How can a small protein grip a surface where oily side chains sit among charged ones? Burying nonpolar groups is generally favourable, but stripping water from an unpaired charge is costly. The target that poses this problem is a helix-turn-helix DNA-binding protein from a viral metagenome, and the binder is a 76-residue minibinder.

Target sequence: MSRVKPQSRSQVRAQGEQKMNTIATIIKNSTLSLAEISRRLIIAGHKADASYVGRIARGEVMPSVELGMDIADILGVDPRLIEWRPEEVSK

Starting binder: QLVREADLSPEERPVARFNLQISAAAYAREFRQRGGISPEERRAFSEAARRFQEAMRRGAPIEELQRLLAEMEELA

Backbone model:
Amino acid sequence: MSRVKPQSRSQVRAQGEQKMNTIATIIKNSTLSLAEISRRLIIAGHKADASYVGRIARGEVMPSVELGMDIADILGVDPRLIEWRPEEVSK
Amino acid sequence: QLVREADLSPEERPVARFNLQISAAAYAREFRQRGGISPEERRAFSEAARRFQEAMRRGAPIEELQRLLAEMEELA
């Protein structure tokens, strides 16, 4: 009846709410170095050397939306759950 | 759920806007990856996305962006 695909929706529905983490924390907890992240981004067509990725990680520069989506994919994180600002926020 | 523009510092506003843009992009990707999209559904989502992007360009307040994003989410 409905166009909904219950199988896919049911599987996703069980995940629940996820805690947001800063981009710095996510990169720190990953198995990838800044150089490795940069290399994968360059293969994907971006001009993002390791220094630039480091600036993004520290919240010194905001990526483009397209770049941010690819960073999230590389890290295996839902991009909606990333806080794109420095770790040391006092709030 | 709702964040008011006036409650954000000048440092917080660009980050909040970027997070909303990322969410809109994520919904657009989810929509494109879904099978069986009718022409009417495609037009409705495209219009919702256009309204969001226009509001971003105009510098609309965060609460308006959140409402427009919710429309995209519902259609995705």

Every structure and binding outcome here comes from computation, not experiment.

The binder's first helix lies across the target's M62, V65, M69, P79 and W84, near its charged D73, R80 and R85. Substitutions are always in the binder, and each trial modifies the running best, initially the starting design.

## Trial 1

How does A26V affect the thermodynamic favourability of binding?

Prediction: It rises greatly. Alanine touches only target R80, while valine also reaches M69 and P79. Better filling of this nonpolar patch probably outweighs the loss of binder E30's salt bridge and Y27's contact, both with R80. A26V becomes the running best.

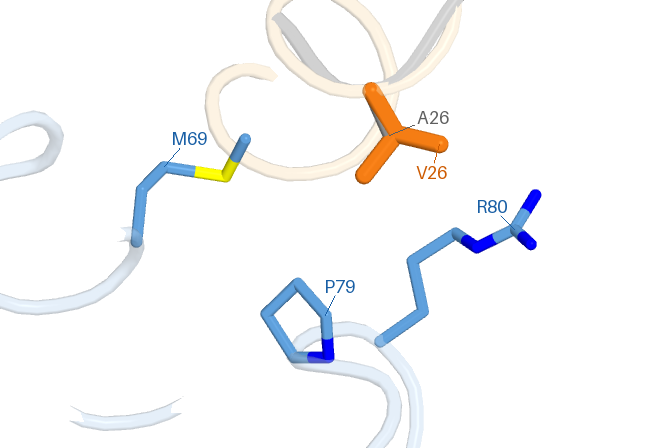
A26V beside target M69, P79 and R80, the old binder laid onto the new pose, with the old side chain gray, the new orange and target residues blue. These views use one predicted model apiece and draw its polar contacts as dashes; the text goes by what most predictions agree on, which may be fewer bonds.

## Trial 2

Would you expect R34K to destabilise the complex?

Prediction: No, stability likely stays the same. Both side chains are positive, and neither makes steady contact with the target from this loop. The running best stands.

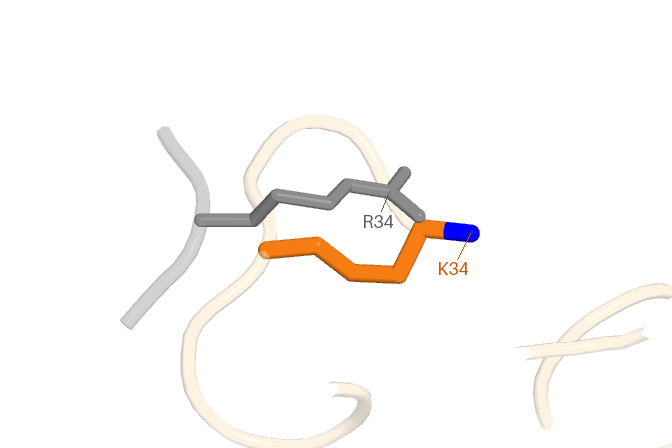
R34K, with no target residue close enough to draw.

## Trial 3

Does V15A do anything to binding?

Prediction: Yes, it weakens it. Valine grazes target M62 and R85, while alanine rests against R85 alone. The smaller side chain may cover less surface, though the contacts hardly explain the loss. Valine stays.

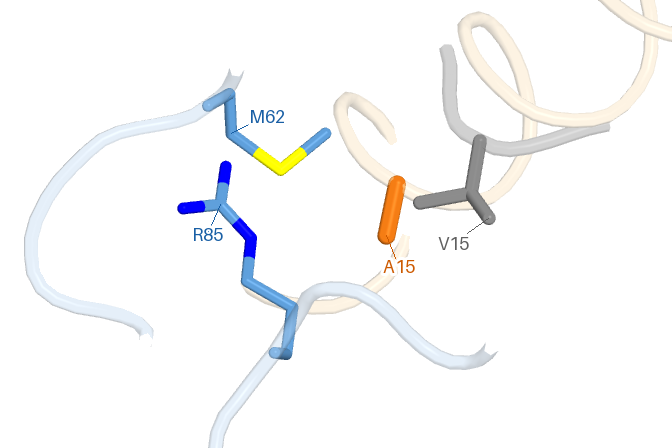
V15A with target M62 and R85.

## Trial 4

Is binding preserved in the Q21N/I22V/S23A/R29Y variant?

Prediction: No, it is greatly reduced, and no reliable pose emerges. In the running best, Q21 meets target V65, I22 spans V65, M69, P79 and R80, S23 touches R80, and R29 pairs with D73. Shortening side chains while removing a charge pair plausibly undermines the interface, but no single substitution can be blamed. The variant is dropped.

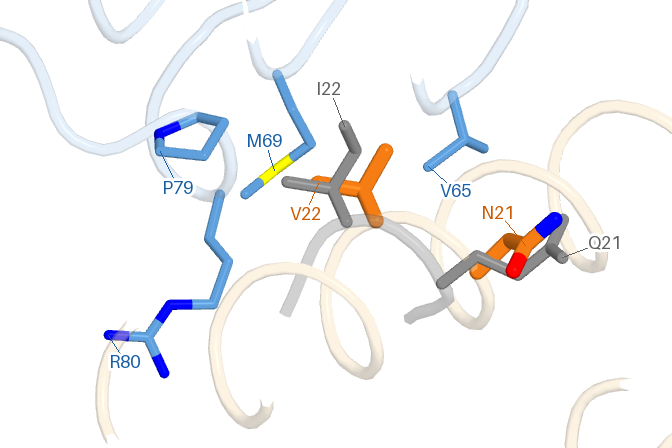
I22V and Q21N with target V65, M69, P79 and R80.

## Trial 5

What does V15W/F18V/N19Y/A25L do to the strength of the complex?

Prediction: It weakens it sharply, leaving the pose uncertain. Binder F18 had covered target M62, P63, S64, V65 and W84, a span probably beyond valine. Added bulk at 15, at 19 (near W84) or at 25 (against M69) could also interfere. None is kept.

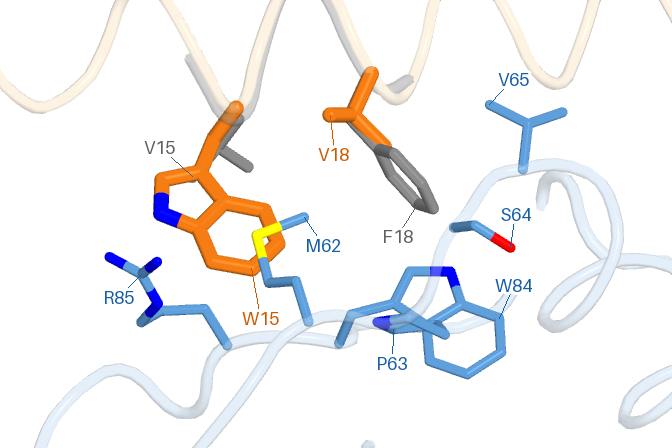
F18V and V15W, laid onto the earlier pose, with target M62, P63, S64, V65, W84 and R85.

## Trial 6

Does V15W/F18Y/V26I/R29H compromise binding?

Prediction: Yes, severely. The pose shifts. W15 spreads over target G59, M62, W84, R85 and P86, and Y18 hydrogen-bonds to the backbone of P63 and S64. However, H29 loses the salt bridge to D73, and positions 22 and 26 both leave M69. The new contacts apparently cannot offset those losses, and the running best stands.

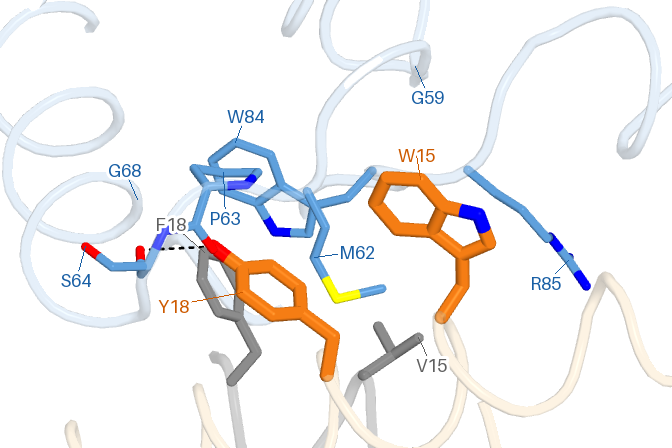
F18Y and V15W with target G59, M62, P63, S64, G68, W84 and R85.

## Trial 7

How does E30I affect the favourability of binding?

Prediction: It is essentially unaffected. Glutamate now only brushes target R80, and isoleucine finds no steady partner, so there seems little to lose. E30 stays.

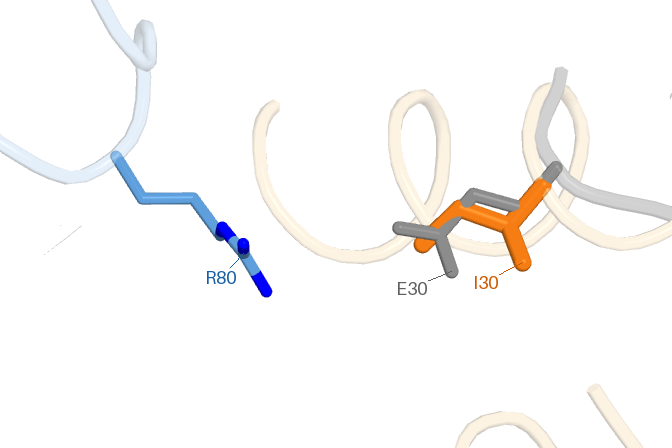
E30I with target R80.

## Trial 8

Would you expect V26T to destabilise the complex?

Prediction: Yes, it is likely destabilised. Threonine has valine's shape, with a hydroxyl replacing a methyl. It keeps target R80 but loses M69 and P79, and that lost packing probably explains the decline. Valine stays.

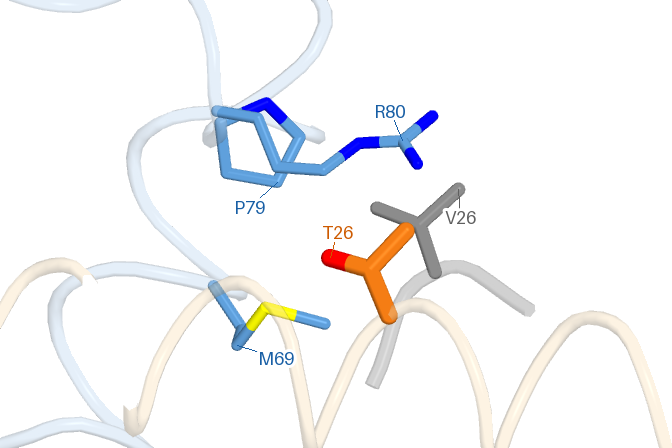
V26T with target M69, P79 and R80.

## Trial 9

Does E11D/V15W/S23V/R34K do anything to binding?

Prediction: Yes, it strengthens it. Where V15 grazed target M62 and R85, tryptophan lies against both and W84. Position 23 still touches R80, while 11 and 34 have no steady partners. The broad indole ring is a plausible source of the gain, though it is not tested alone. This variant becomes the running best.

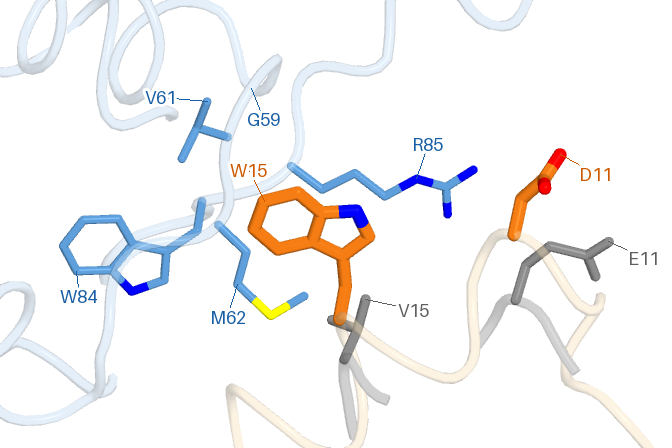
V15W and E11D with target G59, V61, M62, W84 and R85.

## Trial 10

Is binding preserved in the V26I variant?

Prediction: Yes, essentially. Isoleucine keeps target M69 and R80 and regains P79, which valine no longer reaches in this design. Binder R29 meanwhile leaves M69, perhaps offsetting the gain. Valine stays.

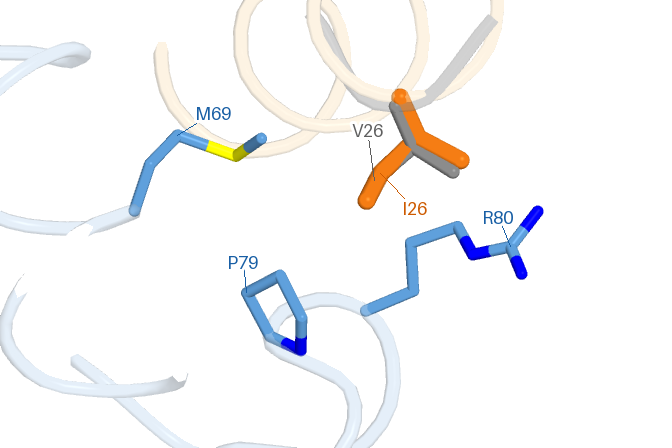
V26I with target M69, P79 and R80.

## Trial 11

What does E12A do to the strength of the complex?

Prediction: Nothing notable. The salt bridge to target R85 gives way to glancing contacts with R85, V89, S90 and K91. A charge pair at the rim may be worth little when water can solvate both partners. E12 stays.

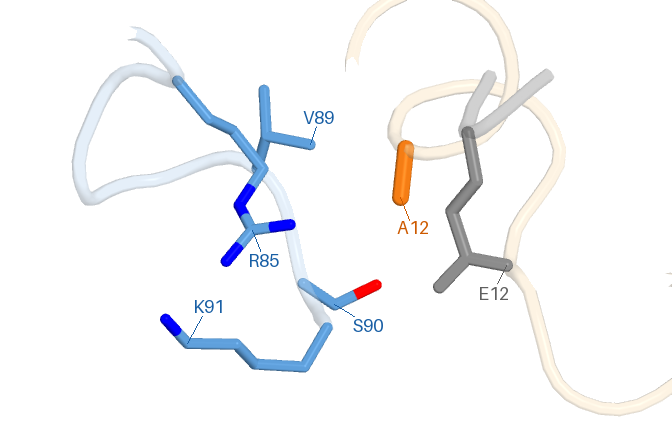
E12A with target R85, V89, S90 and K91.

## Trial 12

Does F18L compromise binding?

Prediction: No, binding is intact. Leucine keeps target M62, P63 and W84 but loses V65, while binder I22 trades V65, M69 and R80 for W84. A sizeable aliphatic side chain apparently suffices at 18. F18 stays.

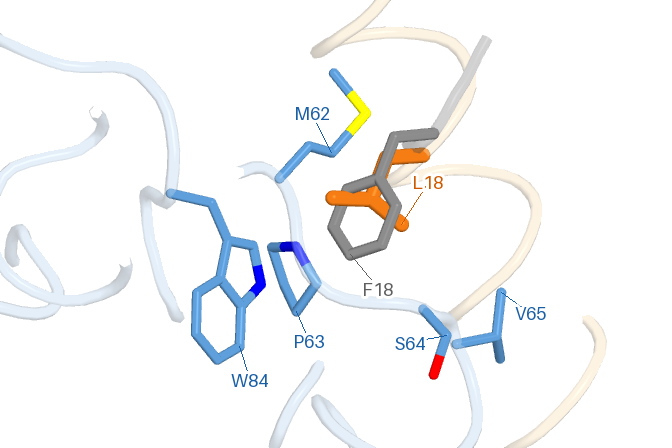
F18L with target M62, P63, S64, V65 and W84.

## Trial 13

How does R29K affect the favourability of binding?

Prediction: It hardly changes. Lysine gives up contact with target M69 but keeps the salt bridge to D73, suggesting that either positive side chain serves. R29 stays.

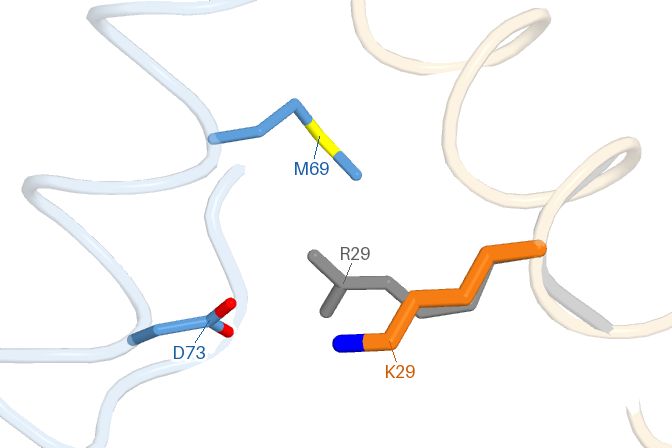
R29K with target M69 and D73, the old binder laid onto the new pose.

## Trial 14

Would you expect F18Y/N19I/I22P/V26E to destabilise the complex?

Prediction: Yes, greatly, and no dependable pose is found. Proline lacks the backbone NH that a helix needs, and it replaces I22, which spans target V65, M69, P79 and R80. That makes it a natural suspect, although the other substitutions may contribute. All are discarded.

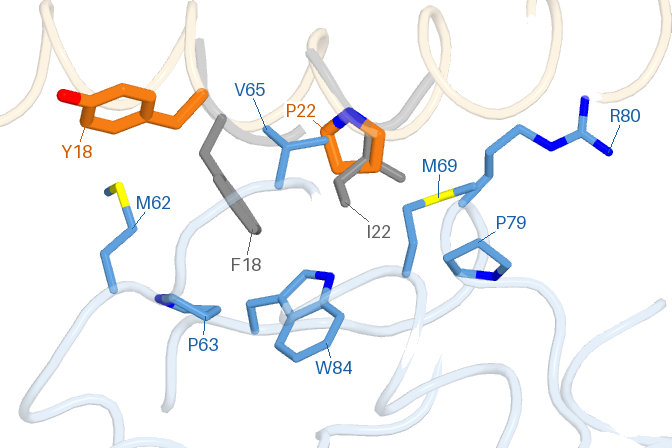
F18Y and I22P, laid onto the earlier pose, with target M62, P63, V65, M69, P79, R80 and W84.

## Trial 15

Does V23S/V26A/K34R/A70R do anything to binding?

Prediction: Not really. S23 only skims target R80, A26 still touches M69 and R80, and 34 and 70 have no steady partners. Undoing the earlier gain at 26 might be offset by new contacts, including binder N19's hydrogen bond to target E83, or position 26 may matter less once W15 is present. The running best stands.

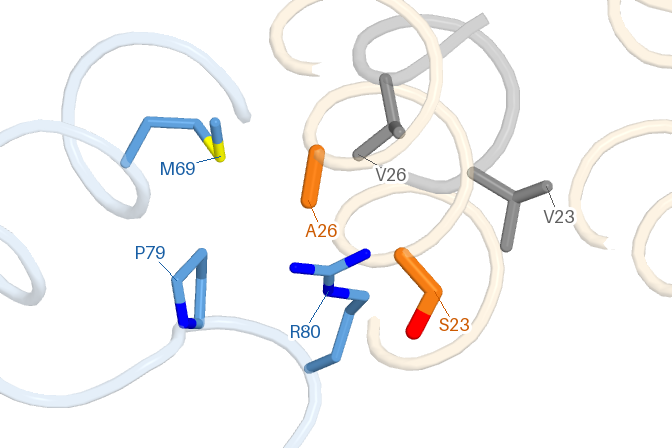
V26A and V23S with target M69, P79 and R80.

## Trial 16

Is binding preserved in the D11Y/W15D/F18V/R29Y variant?

Prediction: No, it falls steeply, with no trustworthy pose. The rings that covered target M62 and W84 are gone, as is the positive partner for D73. These losses probably add up, though their shares are unknown. The variant is dropped.

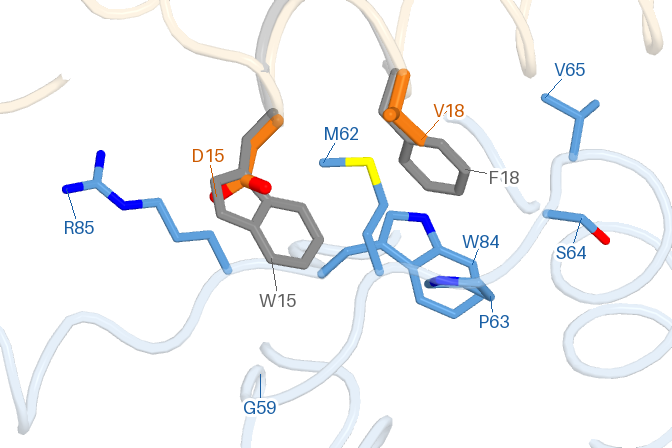
F18V and W15D, laid onto the earlier pose, with target G59, M62, P63, S64, V65, W84 and R85.

## Trial 17

What does D11E/N19Q/V23M/A28K do to the strength of the complex?

Prediction: Nothing notable. E11 reaches target V89, Q19 hydrogen-bonds to the backbone of I82, M23 keeps R80, and K28 has no steady partner. These peripheral additions seem to bring little net benefit, and none is kept.

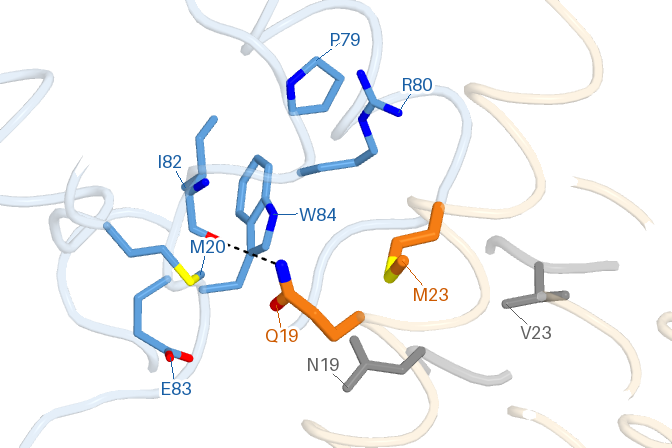
N19Q and V23M with target M20, P79, R80, I82, E83 and W84.

## Trial 18

Does N19V compromise binding?

Prediction: No, binding is intact. Asparagine and valine both merely graze target W84, so polarity here probably matters little. Binder E30 regains its salt bridge to target R80, without overall benefit. N19 stays.

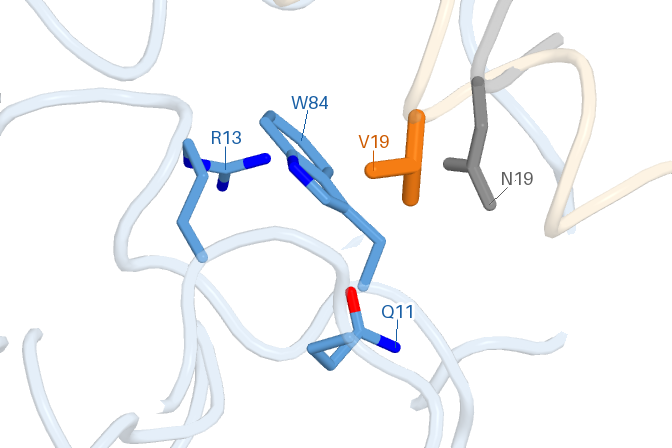
N19V with target Q11, R13 and W84.

## Trial 19

How does V26E affect the favourability of binding?

Prediction: It is about the same. Glutamate keeps target M69 and R80 and adds P79, despite approaching the like-charged D78. Its methylene groups may supply the packing that threonine lost, with nearby R80 tempering the repulsion, although the two are tested in different backgrounds. Valine stays.

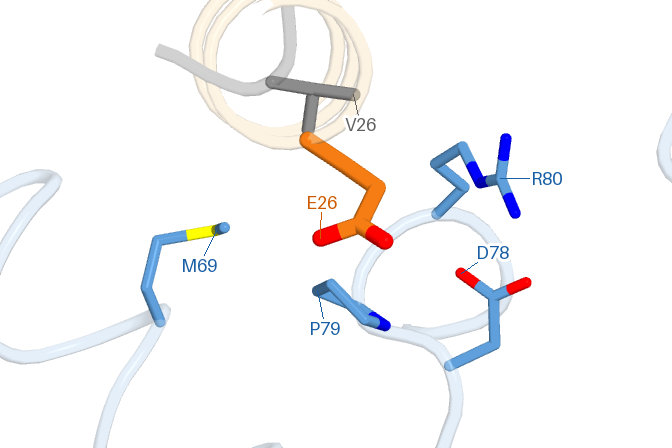
V26E with target M69, D78, P79 and R80.

## What this target wants

The best design overall comes from trial 9 and carries E11D/V15W/S23V/A26V/R34K. It has a confidently modelled interface and is predicted to bind far better than the start.

Final binder: QLVREADLSPDERPWARFNLQIVAAVYAREFRQKGGISPEERRAFSEAARRFQEAMRRGAPIEELQRLLAEMEELA

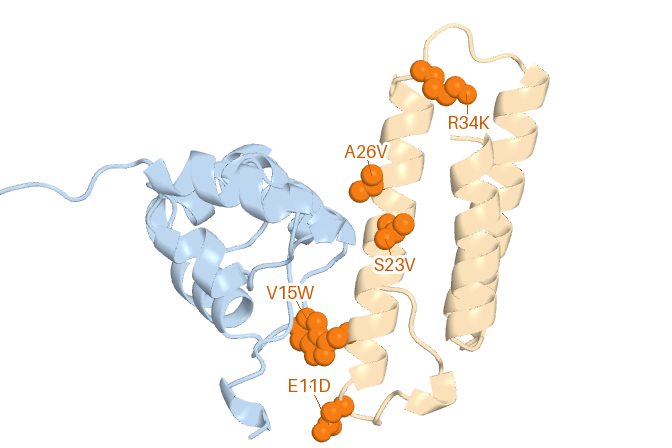
The final complex, with the target pale blue, the binder pale orange and side chains that differ from the start as orange spheres.

The predictions favor a continuous nonpolar stripe along the binder's first helix. It begins with a large side chain at 15, plausibly tryptophan, against target M62, W84 and R85, and phenylalanine or leucine at 18, against M62, P63 and W84. It continues with I22 over V65, M69 and P79, flanked by Q21 and A25. Position 26 does best when it reaches M69 as well as R80: valine brings the clearest gain, and the improved design tolerates isoleucine and even glutamate. Arginine or lysine at 29 pairs with target D73. Binder positions 11, 12, 19, 23, 30 and 34 appear permissive.

The predictions disfavor alanine at 15 and threonine at 26. They also caution against valine at 18, valine or proline at 22, and losing the positive charge at 29, though these are seen only in combination with other substitutions.